# Fitting a nanobody to a charged, aromatic surface

How can a binder cover exposed aromatic rings while accommodating the positive charges around them? That is the problem posed by a largely helical site on the group II intron maturase-specific domain-containing protein from Methanobrevibacter, where tryptophans and tyrosines lie among lysines and arginines.

Target sequence: MVMYADDFVIFDQSEKAINKVFDILEPYLTKRGLVLAEDKTRITHISEGFDFLGFNCRRYNDQVSRVKPSKNSIKRFVEKVKEICKSSNGSNIGVVINKLNPVIRGTANYWRHVVSKDIFSRMDSYLWWKVYKFLLRLHPNKSKTWIKNRYYPFYYDGKHYGNWIATDPKTGKILEKMAWTPIKRYIMIKHDFSPYDKDKEEYFENRRTTFCFYTR

Starting nanobody (VHH): QVKLEESGGGSVQAGGSLRLSCAASGHISDDYMMGWFRQVPGKEREGVARILANGMFIWYADSVRDRFTISQDNAKNTVYLQMNSLKLEDTAIYYCTLEIYDDDDFDFDYRVWGQGTQVTVSS

This is the structural model for those sequences.
Amino acid sequence: MVMYADDFVIFDQSEKAINKVFDILEPYLTKRGLVLAEDKTRITHISEGFDFLGFNCRRYNDQVSRVKPSKNSIKRFVEKVKEICKSSNGSNIGVVINKLNPVIRGTANYWRHVVSKDIFSRMDSYLWWKVYKFLLRLHPNKSKTWIKNRYYPFYYDGKHYGNWIATDPKTGKILEKMAWTPIKRYIMIKHDFSPYDKDKEEYFENRRTTFCFYTR
Amino acid sequence: QVKLEESGGGSVQAGGSLRLSCAASGHISDDYMMGWFRQVPGKEREGVARILANGMFIWYADSVRDRFTISQDNAKNTVYLQMNSLKLEDTAIYYCTLEIYDDDDFDFDYRVWGQGTQVTVSS
Repeated sequence: MVMYADDFVIFDQSEKAINKVFDILEPYLTKRGLVLAEDKTRITHISEGFDFLGFNCRRYNDQVSRVKPSKNSIKRFVEKVKEICKSSNGSNIGVVINKLNPVIRGTANYWRHVVSKDIFSRMDSYLWWKVYKFLLRLHPNKSKTWIKNRYYPFYYDGKHYGNWIATDPKTGKILEKMAWTPIKRYIMIKHDFSPYDKDKEEYFENRRTTFCFYTR
Repeated sequence: QVKLEESGGGSVQAGGSLRLSCAASGHISDDYMMGWFRQVPGKEREGVARILANGMFIWYADSVRDRFTISQDNAKNTVYLQMNSLKLEDTAIYYCTLEIYDDDDFDFDYRVWGQGTQVTVSS
């Protein structure tokens, strides 16, 4: 069982075993004044996946369990970026960079512990588009070439990046990339299995993990 | 309605070169990005190179920078990937992609994908 605040996750080999744990757990919680929310409590096979703490956990067709950022977690990040760019219309790029970089760092640091390489690349592409469109709105009478030359240096840190890094020309401050955050995976899953333990891979493939509840 | 047709894959010895091409039909927007992804079986696909606005904005993955060159023929809606100094680890299926972006309608799950072309590098 894995718990965080009032939310928890129970892993077992079958739905029947989960129901037995639930029968034990419910009287215990009741004695402490806690109640399971029926609309937020689910029993689900790991191949269908579940969301917990902003992550999606599931077993894929190659029989490997992976944890990735959830769709709702990605949607929240996208909406935050939209809000920052919209509220910053008419301001210089430095305002946008200063507001975006903490969100980028915070989100990347949260996601870096799971399978996140593809999503970092996709969010970096999205961020590039949003800032580029912001600059087009800021300078409606300037050519795209003028914008490129002003805000997108050809090199960064001695490497050729082909105008991929948005830069405030007044301060030299850059829009950070999620992909620059090193990925250090570990999974908050019950001790009886790990998707990264290859010498235990047959064990996980031969067992069914029935999984899912959380309160609230 | 956008269709992508790839060509130019094949087998080559390490240190050799290949040129991939990808022709897009049906798009006329200035705000699109074309690029190349690759996938080794059993792994997630990864970005290789991207190009926007007729070569004004170009990106390369670190693993291919200085060896691969992406270019675009504006008149033919075609992108090319020149792959030089090929290594064994460049062996993969290479997919052409196209993304169309709008401020109000960005869809992270929307990409047009080609059928893929095999590149095999041998020693």

All structures and binding effects here are computed predictions, with no experimental measurement behind them. Residues are numbered sequentially along each chain, without an antibody numbering scheme. Each round alters the binder and compares it with the current lead, the best design so far.

## Round 1: p.Asp104Glu

Q: Is p.Asp104Glu, in CDR3, likely to make the binder stickier toward the target?

A: Yes, it is predicted to be stickier, and it becomes the current lead. Asp104 has no steady partner, whereas Glu104 forms a salt bridge with target Lys86 and a backbone hydrogen bond with target Lys82. Engaging these lysines may explain the gain.

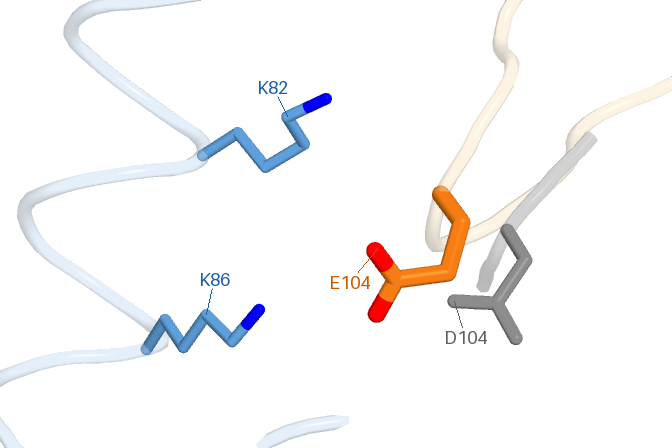
p.Asp104Glu, with the old side chain in gray, the new one in orange, and target Lys82 and Lys86 in blue. Throughout, dashed lines are the polar contacts of just the one model drawn; the text goes by what most predictions agree on, which may be fewer bonds.

## Round 2: p.Phe108Tyr

Q: Does p.Phe108Tyr, in CDR3, improve affinity?

A: No, predicted affinity drops. Phe108 nestles against target Ile74, Ile119, Arg122 and Met123. In a shifted pose, Tyr108 keeps the backbone hydrogen bond to target Arg122 but rests against Lys71 and Ile74. The added hydroxyl probably suits this largely nonpolar patch poorly.

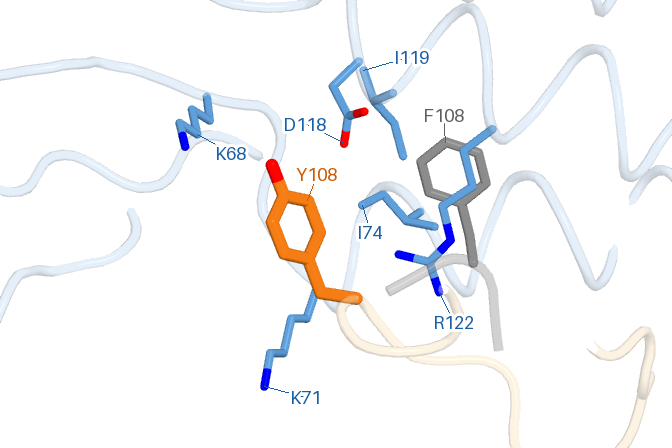
p.Phe108Tyr near target Lys71, Ile74, Ile119 and Arg122, with the old binder overlaid on the new pose.

## Round 3: p.Met56Phe/p.Asp109Glu/p.Arg111Glu

Q: How would you characterise the effect of p.Met56Phe/p.Asp109Glu/p.Arg111Glu?

A: Unfavourable: modelled binding suffers. In CDR2, Phe56 trades target Lys144 and Trp164 for Trp128 and Lys148. In CDR3, Glu109 loses target Lys71, while Glu111 turns a like-charge encounter with target Arg122 into a salt bridge but gives up the bridge to Asp118. No single substitution can be blamed.

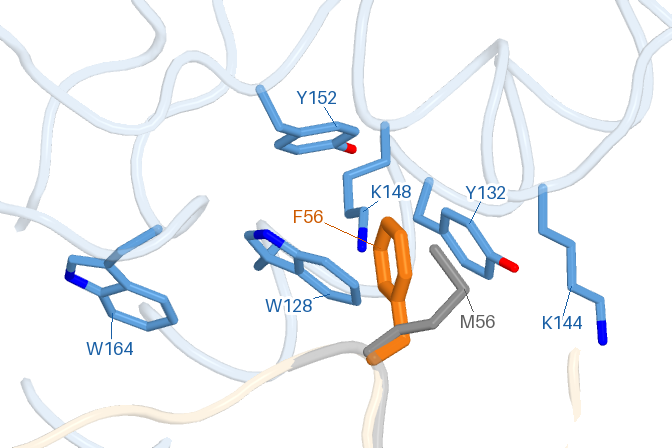
p.Met56Phe among target Trp128, Tyr132, Lys144, Lys148 and Trp164.

## Round 4: p.Met56Tyr/p.Tyr101Gln/p.Asp103Glu

Q: Suppose p.Met56Tyr/p.Tyr101Gln/p.Asp103Glu is introduced. What happens to binding?

A: It is predicted to weaken greatly. The pose moves, and Glu103 in CDR3 loses aspartate's salt bridges to target Lys130 and Arg137. Tyr56 leaves target Tyr132 and Trp164 and hydrogen-bonds to Thr145, while Gln101 stays against target Trp129 and hydrogen-bonds to Ser125. The lost bridges are a plausible cause, though not an isolated one.

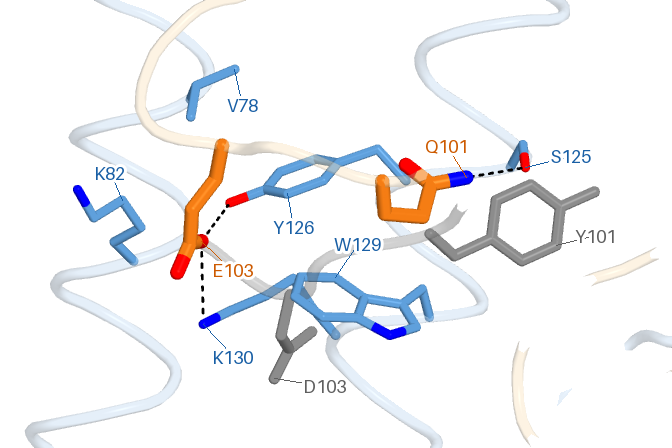
p.Tyr101Gln/p.Asp103Glu near target Lys82, Ser125, Trp129 and Lys130, with the old binder overlaid on the new pose.

## Round 5: p.Asp109Gly

Q: What verdict would you give p.Asp109Gly?

A: Unfavourable; computed binding goes down. Asp109 lies against target Lys71, whereas Gly109 only grazes target Arg122 and the binder repositions. Removing an acid beside a lysine may be costly, and glycine may also loosen CDR3.

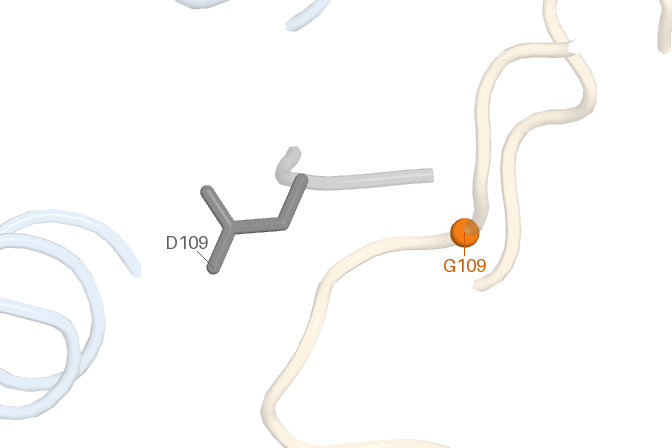
p.Asp109Gly, with the old binder overlaid on the new pose and no target residue near enough to draw.

## Round 6: p.Tyr101Asp

Q: Is p.Tyr101Asp worth synthesizing for tighter binding?

A: No, it is expected to bind worse. Tyr101 rests on target Ser125 and Trp129. Asp101 still meets that tryptophan and gains a salt bridge to target Lys133, but the pose changes and binder Glu99 loses its bridge to target Arg122. The new charge pair apparently cannot replace the ring.

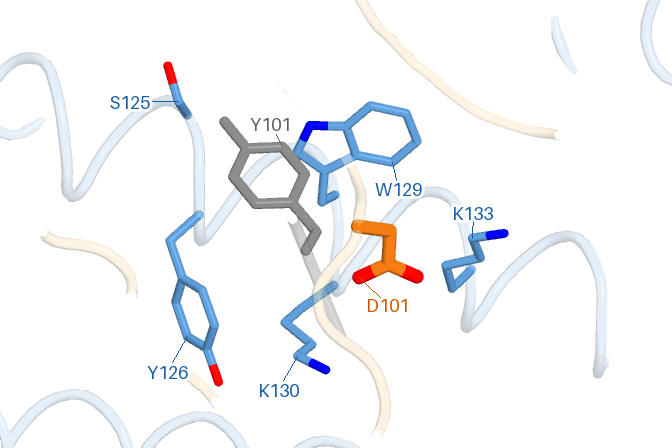
p.Tyr101Asp beside target Ser125, Trp129 and Lys133.

## Round 7: p.Phe108Glu

Q: Is p.Phe108Glu likely to make the binder stickier?

A: No, it is predicted to be less sticky. As the binder shifts, Glu108 pairs with target Lys71 but abandons the ring's packing against target Ile74, Ile119, Arg122 and Met123. Nonpolar contact seems worth more here than a salt bridge.

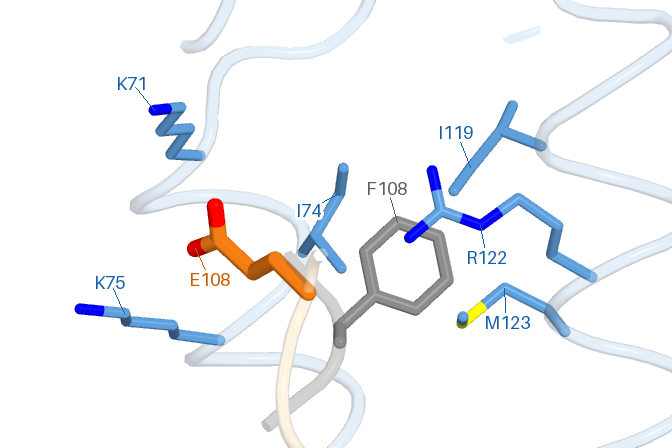
p.Phe108Glu among target Lys71, Ile74, Ile119, Arg122 and Met123.

## Round 8: p.Asp31Ile

Q: Could you tell me whether p.Asp31Ile, in CDR1, improves affinity?

A: No, predicted affinity drops sharply. Ile31 keeps contact with target Trp129 and adds Tyr132, but cannot form aspartate's salt bridge to target Lys133. Although binder Asp103 picks up that lysine, charge at position 31 appears to matter more than extra hydrophobic surface.

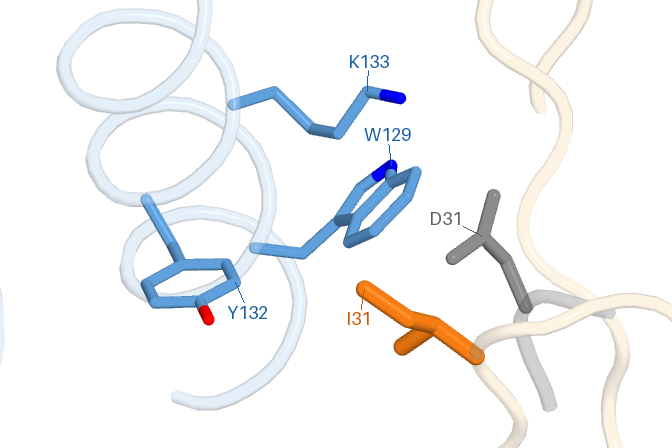
p.Asp31Ile beside target Trp129, Tyr132 and Lys133.

## Round 9: p.Phe106Gln

Q: How would you characterise the effect of p.Phe106Gln, in CDR3?

A: Unfavourable: computed binding suffers. Phe106 sits against target Val78 and Tyr126, while Gln106 merely brushes target Lys82 in an altered pose. A flexible amide is probably a poor replacement for a ring on this surface.

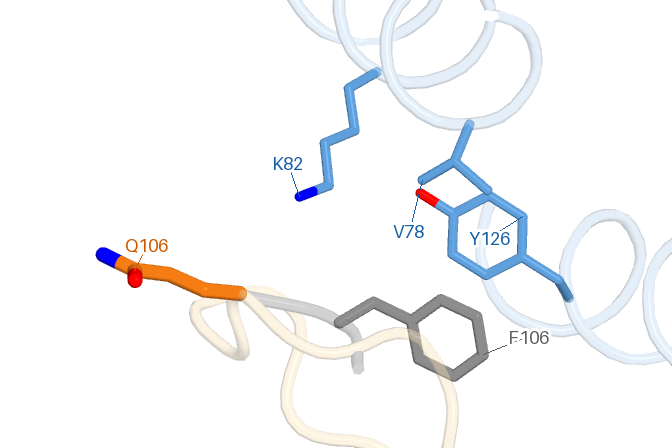
p.Phe106Gln near target Val78, Lys82 and Tyr126.

## Round 10: p.Arg50Glu/p.Met56Glu/p.Arg111Gly

Q: Suppose the binder carries p.Arg50Glu/p.Met56Glu/p.Arg111Gly. What happens?

A: Binding is expected to weaken. Glu50 in CDR2 loses arginine's hydrogen bonds to target Ser121 and Ser125. Glu56 keeps target Lys144 but leaves Tyr132 and Trp164, and Gly111 forfeits the salt bridge to target Asp118. The pose also moves. Individual effects are unresolved, but extra negative charge does not guarantee a better fit to this basic site.

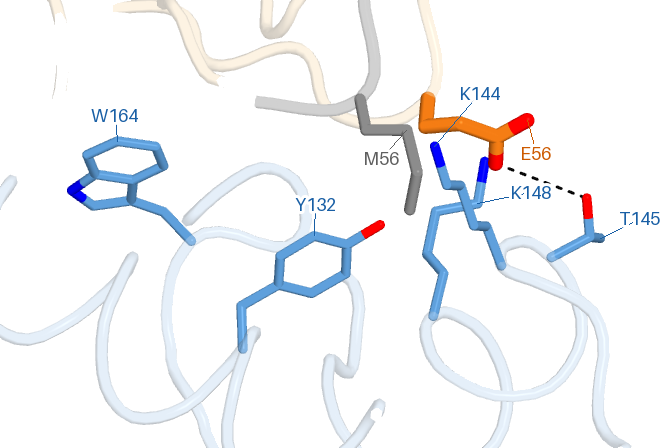
p.Met56Glu near target Tyr132, Lys144 and Trp164.

## Round 11: p.Arg50Ile

Q: What is your verdict on p.Arg50Ile?

A: Unfavourable; modelled binding goes down. Arg50 hydrogen-bonds to target Ser121 and Ser125 and lies along Arg122. Ile50 only skims target Trp164 as the binder resettles, suggesting that arginine's reach and hydrogen-bond donors matter.

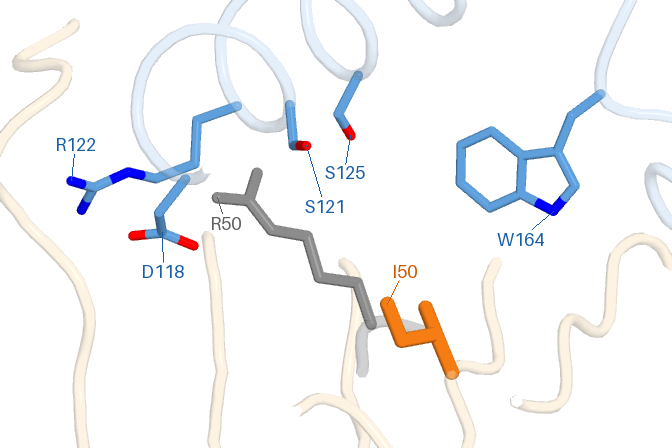
p.Arg50Ile near target Ser121, Arg122, Ser125 and Trp164.

## Round 12: p.Arg50Asp/p.Phe57Leu/p.Phe106Arg

Q: Is p.Arg50Asp/p.Phe57Leu/p.Phe106Arg worth making for tighter binding?

A: No, it is predicted to bind far worse. Asp50 loses the hydrogen bonds to the target serines, and Arg106 no longer sits firmly on target Val78 and Tyr126. In the shifted pose, Leu57 in CDR2 retains target Trp128 and Trp164 and adds Lys148 and Tyr152. The losses echo rounds 9 and 11, though each substitution's share is unknown.

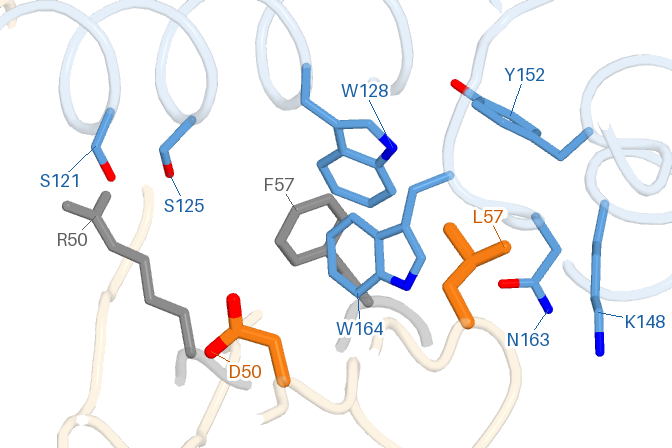
p.Arg50Asp/p.Phe57Leu near target Ser121, Ser125, Trp128 and Trp164.

## Round 13: p.Phe106Tyr

Q: Is p.Phe106Tyr likely to make the binder stickier?

A: Yes, it is predicted to be stickier, and it joins Glu104 in the current lead. Tyr106 preserves the ring's contacts with target Val78 and Tyr126. Elsewhere, binder Asn54 gains a hydrogen bond to target Tyr132, and binder Met56 reaches target Trp128. The local contacts do not explain why the hydroxyl helps.

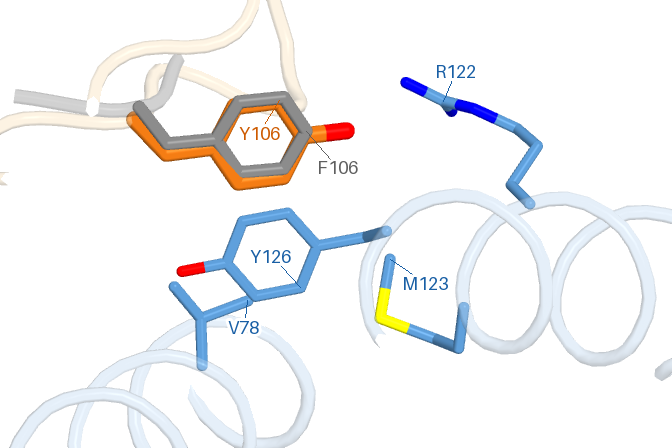
p.Phe106Tyr beside target Val78, Met123 and Tyr126.

## Round 14: p.Phe108Glu

Q: With binder Tyr106 in place, does p.Phe108Glu improve affinity?

A: No, computed affinity drops steeply. In this lead, Phe108 touches target Lys71, Ile74 and Lys75 and makes a backbone hydrogen bond with Arg122. Glu108 keeps only the contact with target Lys71, and the pose shifts. The position again seems to need a nonpolar ring.

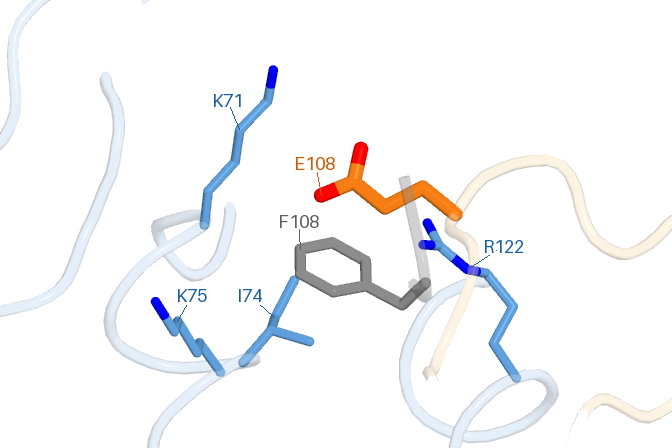
p.Phe108Glu near target Lys71, Ile74, Lys75 and Arg122.

## Round 15: p.Asp102Pro

Q: How would you characterise the effect of p.Asp102Pro, in CDR3?

A: Strongly unfavourable: predicted binding suffers badly. Asp102 hardly reaches target Trp129, while Pro102 presses against target Tyr126 and Trp129. However, the binder moves, separating its framework residues Phe37 and Glu44 from target Asp118 and Arg66, respectively. Proline's constrained backbone may reshape the loop at the wider interface's expense.

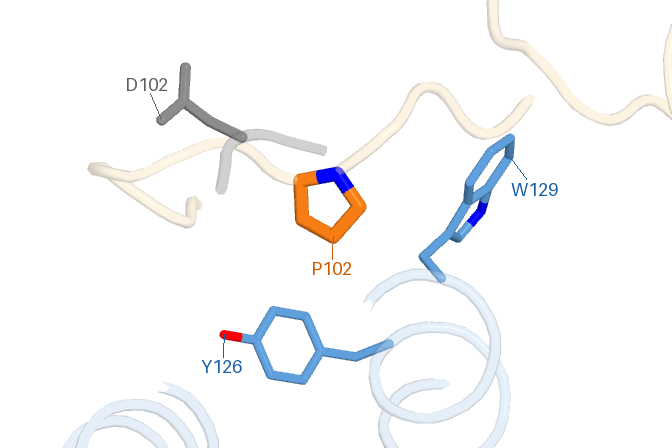
p.Asp102Pro beside target Tyr126 and Trp129.

## Round 16: p.Phe57Tyr/p.Tyr110Gly/p.Arg111Leu

Q: Suppose p.Phe57Tyr/p.Tyr110Gly/p.Arg111Leu is introduced. What happens to binding?

A: It is predicted to improve, and all three substitutions enter the current lead. Tyr57 stays against target Trp128 and Trp164 and adds a hydrogen bond to Ser125. Leu111 removes a positive charge beside target Arg122, sacrificing the salt bridge to Asp118. Binder position 110 has no steady partner before or after. Both the hydrogen bond and reduced repulsion could contribute, but neither is tested alone.

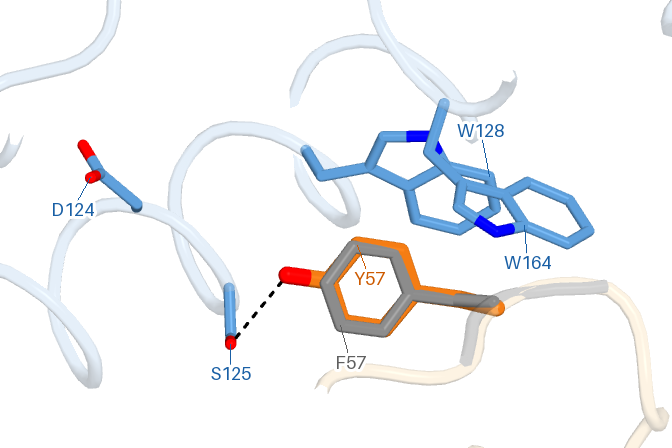
p.Phe57Tyr beside target Ser125, Trp128 and Trp164.

## Round 17: p.Glu104Asp

Q: What verdict would you give p.Glu104Asp?

A: Neutral; predicted binding is about flat, so the current lead keeps Glu104. Asp104 now makes the same salt bridge to target Lys86 and backbone hydrogen bond to Lys82. Glutamate's advantage in round 1 therefore seems to depend on the surrounding design.

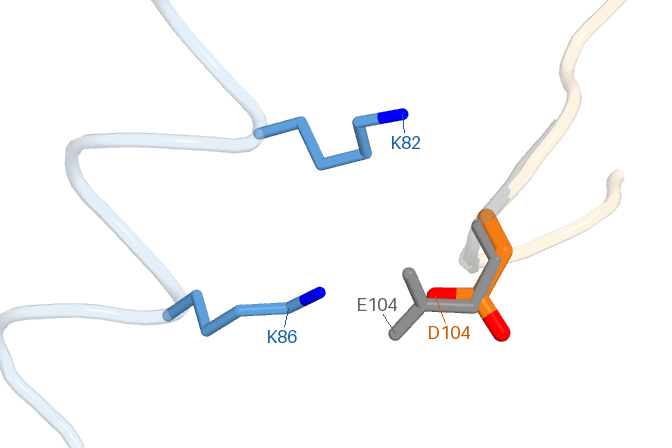
p.Glu104Asp beside target Lys82 and Lys86.

## What this target wants from a binder

The best design carries p.Phe57Tyr/p.Asp104Glu/p.Phe106Tyr/p.Tyr110Gly/p.Arg111Leu. It is predicted to bind far better than the starting nanobody, through a confidently modelled interface.

Final sequence: QVKLEESGGGSVQAGGSLRLSCAASGHISDDYMMGWFRQVPGKEREGVARILANGMYIWYADSVRDRFTISQDNAKNTVYLQMNSLKLEDTAIYYCTLEIYDDEDYDFDGLVWGQGTQVTVSS

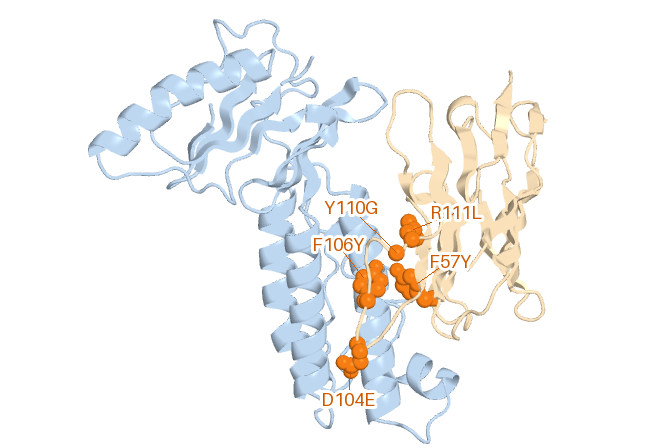
The final complex, with the target pale blue, the binder pale orange and the changed side chains as orange spheres.

The predictions favour aromatic CDR3 side chains over the target's nonpolar patches: Phe108 against Ile74, Ile119 and Met123, Tyr106 against Val78 and Tyr126, and Tyr101 against Trp129. Around them, they favour binder acids paired with target bases: Asp31 with Lys133, Asp103 with Lys130 and Arg137, Asp109 near Lys71, and either acid at 104 with Lys86.

In CDR2, they favour Arg50 hydrogen-bonding to target Ser121 and Ser125. Binder Met56, Tyr57 and an uncharged residue at 111 also suit the models, although that evidence comes only from combined substitutions.

The predictions argue against trading the contacting rings for small polar or charged groups, adding a hydroxyl at binder position 108, replacing Asp31 or Arg50 with isoleucine, and placing proline at 102 or glycine at 109. A new contact tends not to compensate for displacing an established one.